Scientist: What makes this site hard for an antibody? Positive and negative side chains sit almost side by side: Lys27, Arg32 and Arg38 against Asp23 and Asp37, with polar Gln34, Gln44 and Thr48 among them. A charge that suits one neighbour can repel the next. The target is the HTH gntR-type domain-containing protein from Pseudonocardia, and GntR-type domains are typically DNA-binding.
Target sequence: MQVESRSMPTGQYRRRWEAVADDLREKIKSGRWQAGDRLPPISQLRETYAVSPGTIKTAISALSDEGLVRGVAGSGIYVNG
Starting antibody, heavy then light variable domain: VH: QVQLQQSGPELVRPGASVKMSCKASGYTFTSSWTHWVKQRPGQALEWIGMINNKDGKTTLNQKFRGKATLNVDKSSNTAYMQLSSLTSEDSAVYYCARLSNYRDYWGQGTTLTVSS VL: DIQMTQSPASLSASVGETVTITCRASENIRNDLTWYQQKQGKSPQLLVYNANNLAEGVPSRFSGSGSGTQFSLKINSLQPEDFGGYFCQHWISLPVTFGGGTKLEVK

Computed backbone of the complex, before any changes:
Amino acid sequence: MQVESRSMPTGQYRRRWEAVADDLREKIKSGRWQAGDRLPPISQLRETYAVSPGTIKTAISALSDEGLVRGVAGSGIYVNG
Amino acid sequence: QVQLQQSGPELVRPGASVKMSCKASGYTFTSSWTHWVKQRPGQALEWIGMINNKDGKTTLNQKFRGKATLNVDKSSNTAYMQLSSLTSEDSAVYYCARLSNYRDYWGQGTTLTVSS
Amino acid sequence: DIQMTQSPASLSASVGETVTITCRASENIRNDLTWYQQKQGKSPQLLVYNANNLAEGVPSRFSGSGSGTQFSLKINSLQPEDFGGYFCQHWISLPVTFGGGTKLEVK
Repeated sequence: MQVESRSMPTGQYRRRWEAVADDLREKIKSGRWQAGDRLPPISQLRETYAVSPGTIKTAISALSDEGLVRGVAGSGIYVNG
Repeated sequence: QVQLQQSGPELVRPGASVKMSCKASGYTFTSSWTHWVKQRPGQALEWIGMINNKDGKTTLNQKFRGKATLNVDKSSNTAYMQLSSLTSEDSAVYYCARLSNYRDYWGQGTTLTVSS
Repeated sequence: DIQMTQSPASLSASVGETVTITCRASENIRNDLTWYQQKQGKSPQLLVYNANNLAEGVPSRFSGSGSGTQFSLKINSLQPEDFGGYFCQHWISLPVTFGGGTKLEVK
């Protein structure tokens, strides 16, 4: 997907994972989850957003690439400080 | 041990201003937001607003614009709220809190009494 | 603003009874529903987050349920320490709003 330089919509719908990532990012940046907090597990996030586990994993991966979260094997996904 | 320690009770006259404090310990203050909440006796809690402890960005409930001002002092890990033009409707317990999705920490509350 | 309507406002029960408190949101809040307990003169304490997850240290006799606009907090086999205030909250959007509360009193 190509990122556009203008804020104007192109008339296309966001992908489901992008909508999830945008919502999670907003919540992290506004303090809904604070540094060091664990996100809800993927099973709960898929219920919250009514999407597949794969969609949640893709959204989480995008947030991790941005440095907003990190995975801890066997423990979950955490908000970076 | 996380703690939010609020300043003591205030008795003030109508028309005055008051500034109350909330000192945080046990977590990284500058990575968090501080929330403020009002509770009048026998009434529901009202969310006043929140402040980003790192940069001071504030989001206020429309109901409290012009009434409440939020500030932080990063060097002392302390959040402040000032209430102006006090009336009897401002008499309440005021809480500071670190609210999150699954874990909250609340101060013990500051009682404000506005009396002529 | 999203309105949170709690019922009942007041409830009397005996130790050992099971009670249910309800909360209705004026708009769909998905599962963004939090329950608090507040004892007289004390600050709120988190009980349930995301509608049905118990906070750390909360006894299993508490349970939350619901989604969308209708939610319940159930307390099985009431203990003496369970009497006090209960209220719901949402934070799906700003402003954060709270329910009017339920006072649970010993009969």

Colleague: Two cautions. Residues are numbered sequentially along each chain, not by an antibody scheme. And every structure and ranking here is computed; nothing has been measured at the bench.

Scientist: The starting design is the first template. Step one pairs S100A in heavy CDR-H3 with R30Y in light CDR-L1. Ser100 hydrogen-bonds to the target's Asp37. Arg30 forms a salt bridge with Asp23, though Lys27 is close by with the same charge. What happens?

Colleague: The pair ranks lower, so the template stays. The model gives no placement clear enough to read new contacts. Alanine can't make the side-chain hydrogen bond and tyrosine can't make the salt bridge, so either loss may contribute, but the step can't separate them.

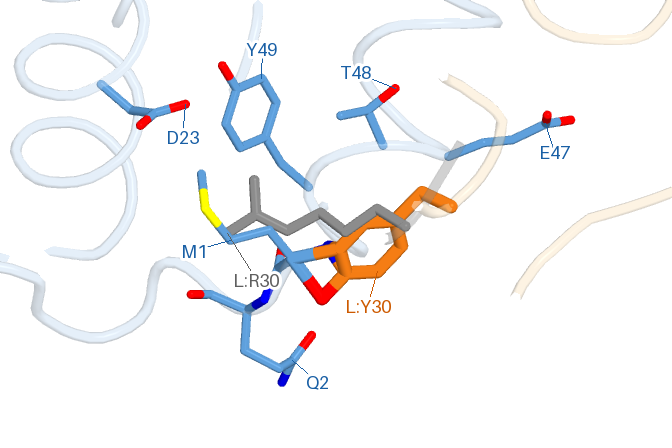
Light-chain R30Y beside target residues Asp23, Thr48 and Tyr49, with the old side chain in gray, the new one in orange and the target in blue. These views use one predicted model apiece and draw its polar contacts as dashes; the text goes by what most predictions agree on, which may be fewer bonds.

Scientist: Next is W33Y alone, in heavy CDR-H1. Trp33 packs against Ser30 and Gly31, and its backbone hydrogen-bonds to Gln34.

Colleague: It comes out level with the template, which is kept. Tyr33 still packs on Ser30 and Gly31, and its side chain hydrogen-bonds to the backbone of Lys29. Elsewhere, heavy Ser100 loses its bond to Asp37 and heavy Tyr102 loses contacts with Asp37 and Arg38. Gains and losses may simply offset each other.

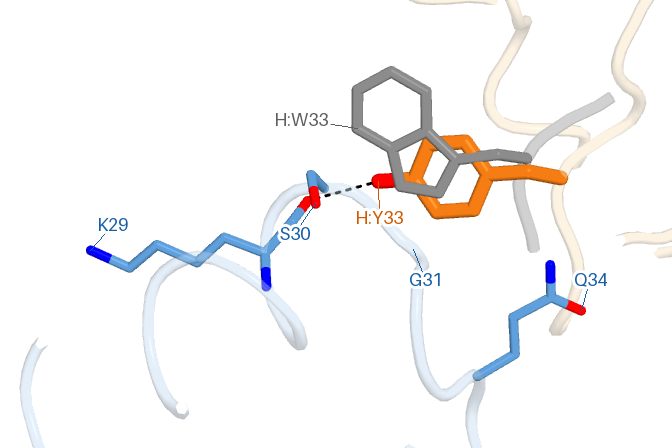
Heavy-chain W33Y beside target residues Lys29, Ser30, Gly31 and Gln34.

Scientist: Step three joins two heavy mutations, S32Y in CDR-H1 and N101R in CDR-H3. Ser32 hydrogen-bonds to Gln34. Asn101 hydrogen-bonds to Arg32, through both side chain and backbone, and packs on Arg32 and Trp33.

Colleague: By the model, this version is less likely to bind, and the template holds. The new contacts can't be read with confidence. One plausible problem is charge: Arg101 would put a positive group where Asn101 meets the target's own Arg32. The effect of Tyr32 remains unknown.

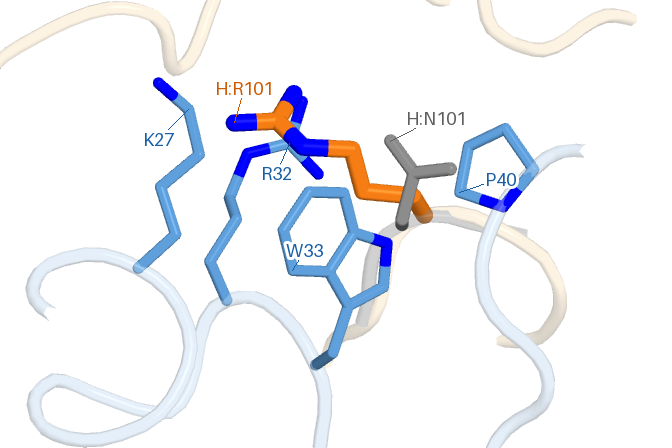
Heavy-chain N101R, laid onto the earlier design's pose, near target residues Lys27, Arg32, Trp33 and Pro40.

Scientist: Now N53S, in light CDR-L2, where Asn53 packs on Gln44.

Colleague: No real change in rank, so the template stays as it is. Ser53 hydrogen-bonds to Gln44 instead of packing on it. That fits a small polar residue facing a polar one, and suggests this spot tolerates the swap.

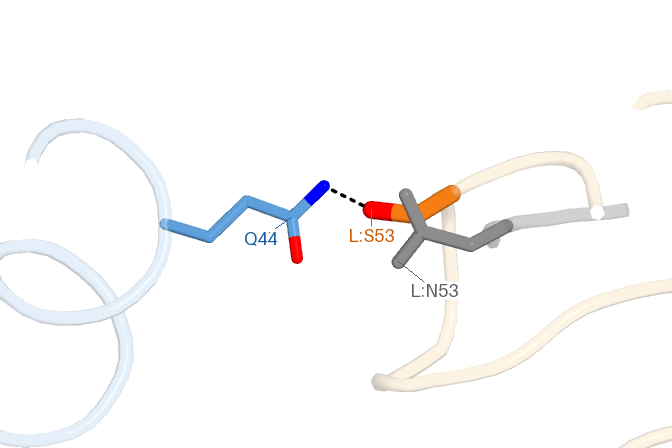
Light-chain N53S beside target residue Gln44.

Scientist: Step five combines Y102V in heavy CDR-H3 with N31E in light CDR-L1. Tyr102 packs on Asp37 and Arg38 and its side chain hydrogen-bonds to the backbone of Arg38. Asn31 packs on and hydrogen-bonds to Thr48.

Colleague: This pair is predicted to bind more weakly, and it isn't carried forward. Again there is no dependable view of the new contacts. Valine has neither the ring nor the hydroxyl of Tyr102, which may matter, but the part played by Glu31 can't be split off.

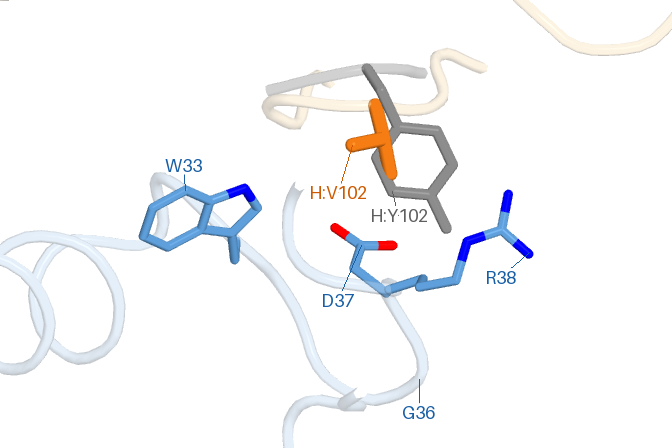
Heavy-chain Y102V near target residues Trp33, Gly36, Asp37 and Arg38.

Scientist: Then come two mutations in light CDR-L3, I92R and L94Y. Neither Ile92 nor Leu94 has a steady contact with the target.

Colleague: The double mutant ranks higher and becomes the new template. The side chain of Tyr94 hydrogen-bonds to the backbone of Ser30. Arg92 makes a backbone hydrogen bond to Arg32, although their like charges lie close together. Two idle positions now touch the target, which probably helps, but nothing shows how much each contributes.

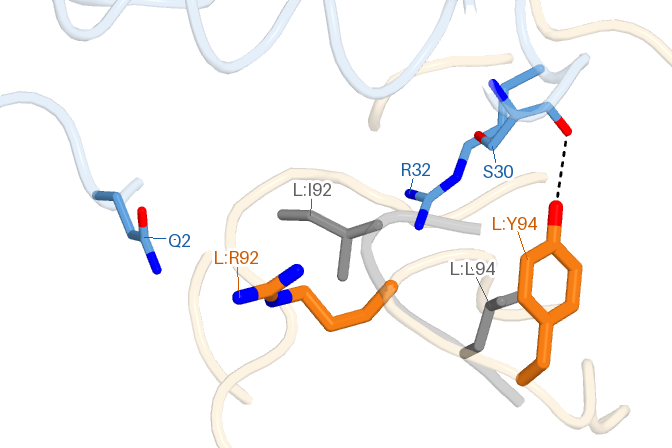
Light-chain I92R and L94Y beside target residues Gln2, Ser30 and Arg32.

Scientist: On that template, heavy Tyr102 is changed again, this time alone: Y102T. Tyr102 now packs on Trp33, Asp37 and Arg38.

Colleague: Threonine here makes the design less likely to bind, by the model, and the template is unchanged. Thr102 packs only on Pro40. The likely reason is size: without the aromatic ring, the side chain no longer covers the other three residues.

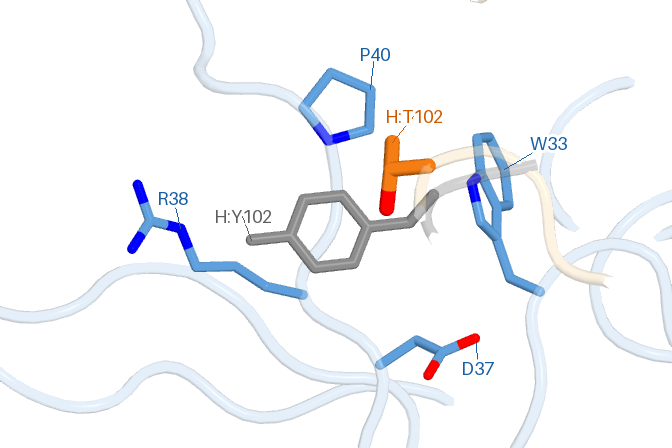
Heavy-chain Y102T near target residues Trp33, Asp37, Arg38 and Pro40.

Scientist: What about S31M in heavy CDR-H1 together with L99P in CDR-H3? Ser31 makes only slight contact with Gln34 and Ala35, while the backbone of Leu99 hydrogen-bonds to Gln34.

Colleague: It falls below the template, which stays. Met31 packs on Gly81, and Pro99 keeps the backbone bond to Gln34. But heavy Ser100 stops packing on Gln34, and heavy Asn101 loses its backbone bond to Arg32 and its packing there. Proline is rigid and may disturb the loop, though methionine could share the blame.

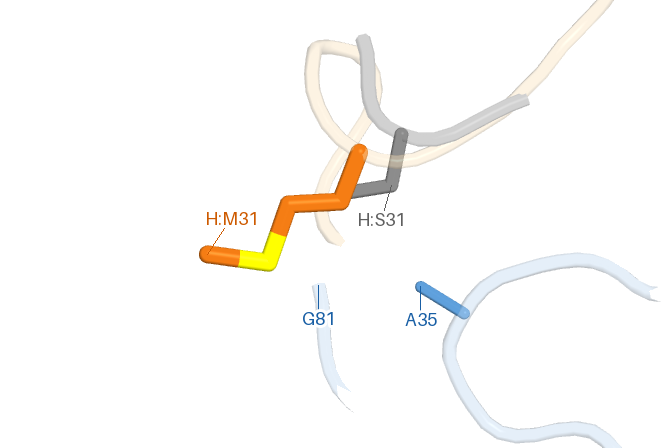
Heavy-chain S31M beside target residues Ala35 and Gly81.

Scientist: Step nine makes two light-chain mutations, R30H in CDR-L1 and W91R in CDR-L3. In this template Arg30 packs on Met1 and Gln2 and keeps its salt bridge with Asp23. Trp91 packs on Arg32 and makes a backbone hydrogen bond to it.

Colleague: The prediction is weaker binding, so neither mutation is kept. His30 packs on Met1, Gln2 and Thr48 and hydrogen-bonds to their backbones, yet Arg91 has only a marginal contact with Arg32. Positive facing positive is a reasonable suspect, but His30 changes at the same time.

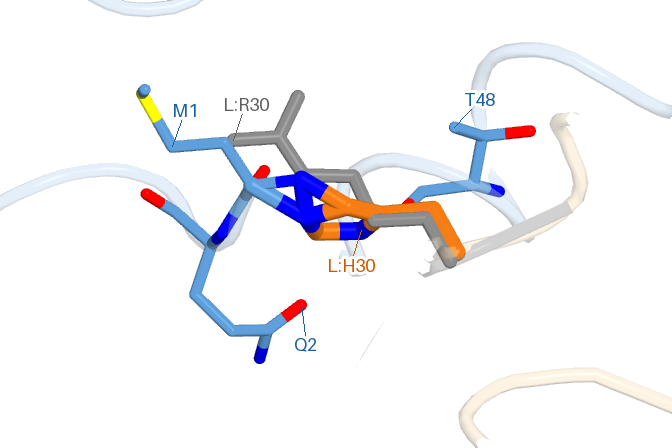
Light-chain R30H near target residues Met1, Gln2 and Thr48, with the old binder laid onto the new pose.

Scientist: Light Asn53 comes up again, as N53H. In this template it only grazes Pro40 and Gln44.

Colleague: Histidine ranks lower, and the template keeps Asn53. That's instructive, because His53 both packs on and hydrogen-bonds to Gln44. Meanwhile heavy Ser100, Asn101 and Tyr102 lose packing on Gln34, Arg32 and Trp33 respectively. Perhaps the bulkier ring gains locally at the expense of the heavy chain's fit.

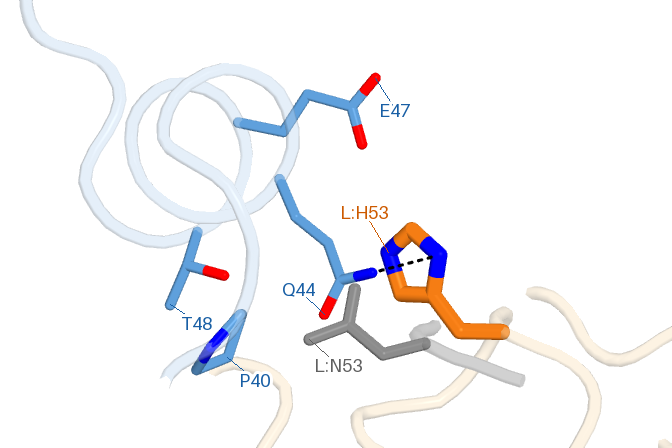
Light-chain N53H near target residues Pro40, Gln44, Glu47 and Thr48.

Scientist: Heavy S31V tests CDR-H1 position 31 without any partner. Ser31 still makes only slight contact with Gln34 and Ala35.

Colleague: The rank hardly moves, and the template is retained. Val31 packs on Ala35 and Gly81, while heavy Asn101 loses its packing on Arg32. The extra nonpolar contact seems to buy little at this edge.

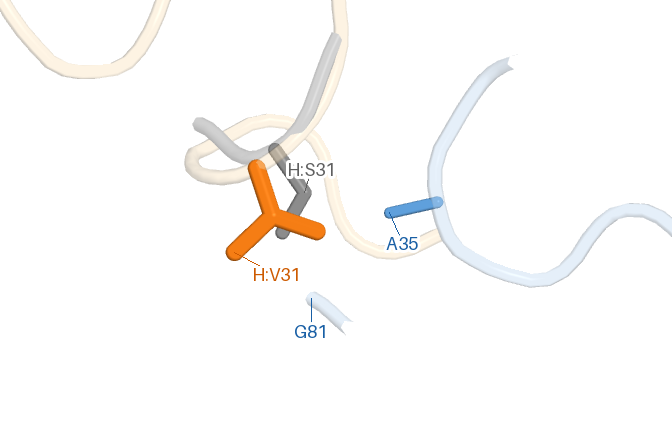
Heavy-chain S31V beside target residues Ala35 and Gly81.

Scientist: Now W91F, alone, in light CDR-L3. Trp91 packs on Arg32 and makes a backbone hydrogen bond to it.

Colleague: Phenylalanine is predicted to bind more tightly, and this version becomes the template. Phe91 still packs on Arg32, although the backbone bond is no longer seen. Light Arg30 gains packing on Thr48, and heavy Tyr102 loses its packing on Trp33. An aromatic ring against Arg32 is retained, but the contacts don't really explain why the smaller ring does better.

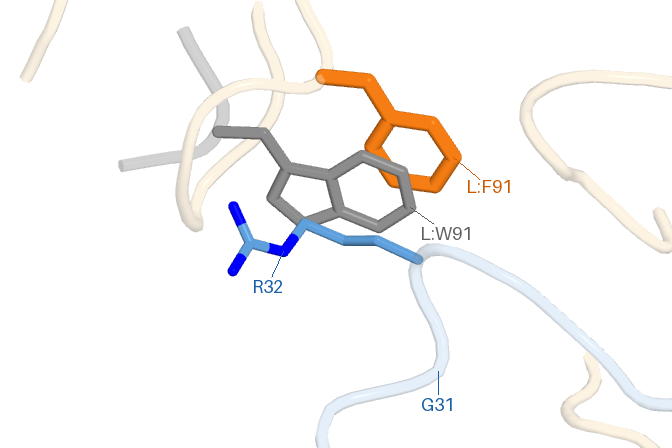
Light-chain W91F beside target residues Gly31 and Arg32.

Scientist: Step thirteen is S100T in heavy CDR-H3, where Ser100 hydrogen-bonds to Asp37.

Colleague: It ranks lower, so Ser100 stays in the template. Yet Thr100 keeps the hydrogen bond to Asp37 and adds packing on Gln34 and Asp37. Light Arg30 does lose its packing on Thr48. The listed contacts don't account for the drop; threonine's extra bulk may be unwelcome, but that's a guess.

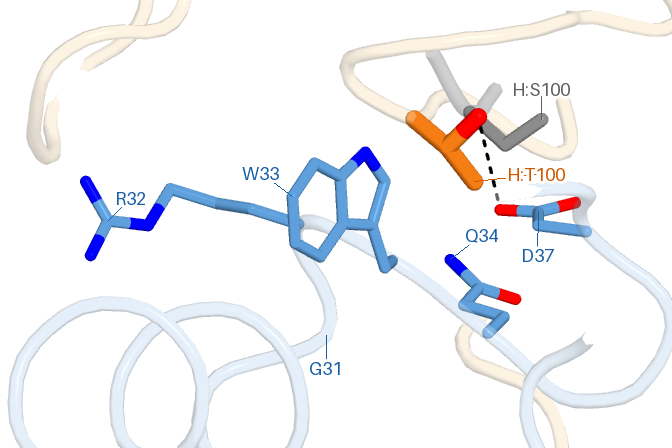
Heavy-chain S100T near target residues Arg32, Trp33, Gln34 and Asp37.

Scientist: Next, R30L in light CDR-L1, on its own. Arg30 holds its salt bridge with Asp23 and packs on Thr48 and Tyr49.

Colleague: By the model, leucine is more likely to bind, and it becomes the template. Leu30 gives up the salt bridge but still packs on Thr48 and Tyr49. Elsewhere, heavy Asn101 hydrogen-bonds to Lys27 and light Tyr94 packs on Ser30. A nonpolar side chain probably suits the packing here, and the salt bridge appears dispensable.

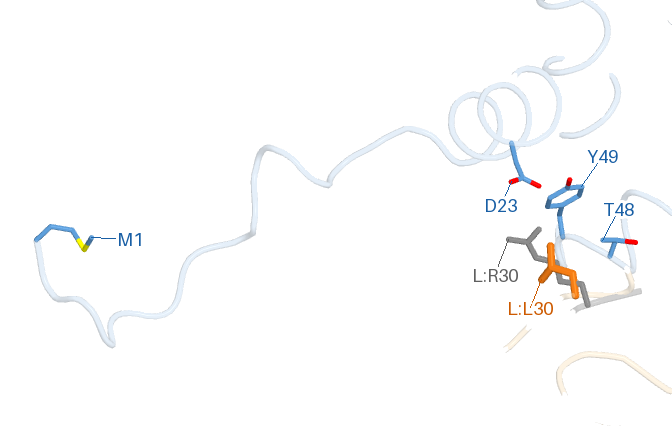
Light-chain R30L near target residues Met1, Asp23, Thr48 and Tyr49.

Scientist: And two heavy mutations together, H35N in CDR-H1 and R98Y in CDR-H3? His35 barely reaches Gln34. Arg98 packs on Gln34, forms a salt bridge with Asp37 and hydrogen-bonds through its side chain to the backbone of Ala35.

Colleague: The pair is predicted to bind more weakly, and the template stands. Tyr98 packs on Gln34 and hydrogen-bonds to Asp37, but a neutral residue can't replace the salt bridge. Heavy Arg103 does form one with Asp37, apparently without making up the difference. Asn35 touches Gln34 as slightly as His35 did, though its effect isn't isolated.

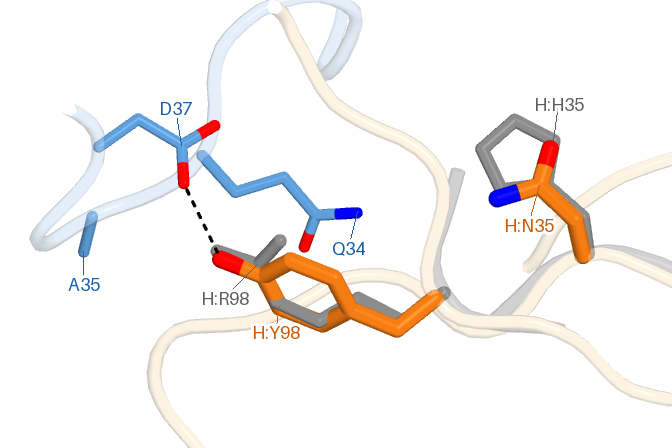
Heavy-chain R98Y and H35N near target residues Gln34, Ala35 and Asp37.

Scientist: So which design comes out best overall?

Colleague: The one from the R30L step, carrying I92R, L94Y, W91F and R30L, all in the light chain. It ranks far above the starting design, and its interface is modelled with confidence. Whether it really binds is unknown.
Best design, heavy then light variable domain: VH: QVQLQQSGPELVRPGASVKMSCKASGYTFTSSWTHWVKQRPGQALEWIGMINNKDGKTTLNQKFRGKATLNVDKSSNTAYMQLSSLTSEDSAVYYCARLSNYRDYWGQGTTLTVSS VL: DIQMTQSPASLSASVGETVTITCRASENILNDLTWYQQKQGKSPQLLVYNANNLAEGVPSRFSGSGSGTQFSLKINSLQPEDFGGYFCQHFRSYPVTFGGGTKLEVK

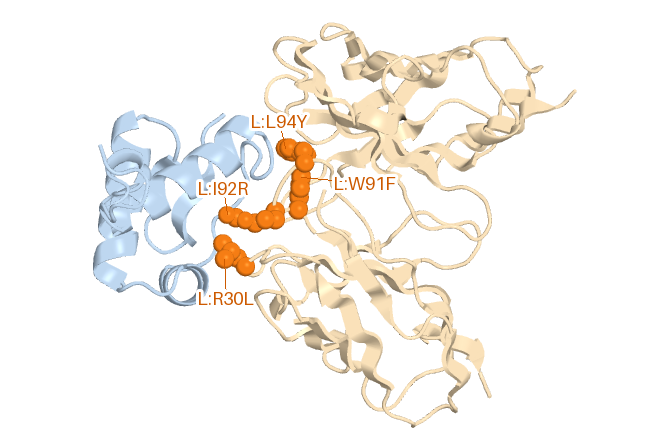
The whole final complex, with the target in pale blue, the binder in pale orange and the side chains that differ from the start as orange spheres.

Scientist: What, then, does this target want from a binder?

Colleague: In heavy CDR-H3, the predictions favor keeping Arg98 for Asp37 and Gln34, Ser100 for Asp37, and Tyr102 for Asp37 and Arg38. Tyr102 has the clearest case, since threonine alone ranks lower. Serine also beats threonine at 100 in a single swap, for reasons the contacts leave open. The case for Arg98 is softer, because its replacement came with H35N. Asn101, a neutral polar residue between Lys27 and Arg32, also looks worth keeping, though arginine there was tried only alongside S32Y.

Scientist: And the light chain?

Colleague: Aromatic residues suit CDR-L3: Phe91 against Arg32, and Tyr94 at Ser30 and Arg32. Arg92 pairs with Asp23 in the final model, despite sitting near Lys27 and Arg32, but its benefit is known only together with Tyr94. At position 30, leucine packing on Thr48 and Tyr49 is favored over arginine, while tyrosine and histidine were tried only in pairs. Asn31 bonds to Thr48, and Asp32 forms a salt bridge with Lys27.

Scientist: What should a designer avoid?

Colleague: Be wary of putting positive charge against Arg32 without a negative partner nearby, although the evidence comes from paired mutations. Don't assume that an added contact helps, either: His53 gains contacts with Gln44 and still ranks lower, whereas serine there is neutral. Heavy positions 31 and 33 look more forgiving, since S31V and W33Y each leave the rank about where it was.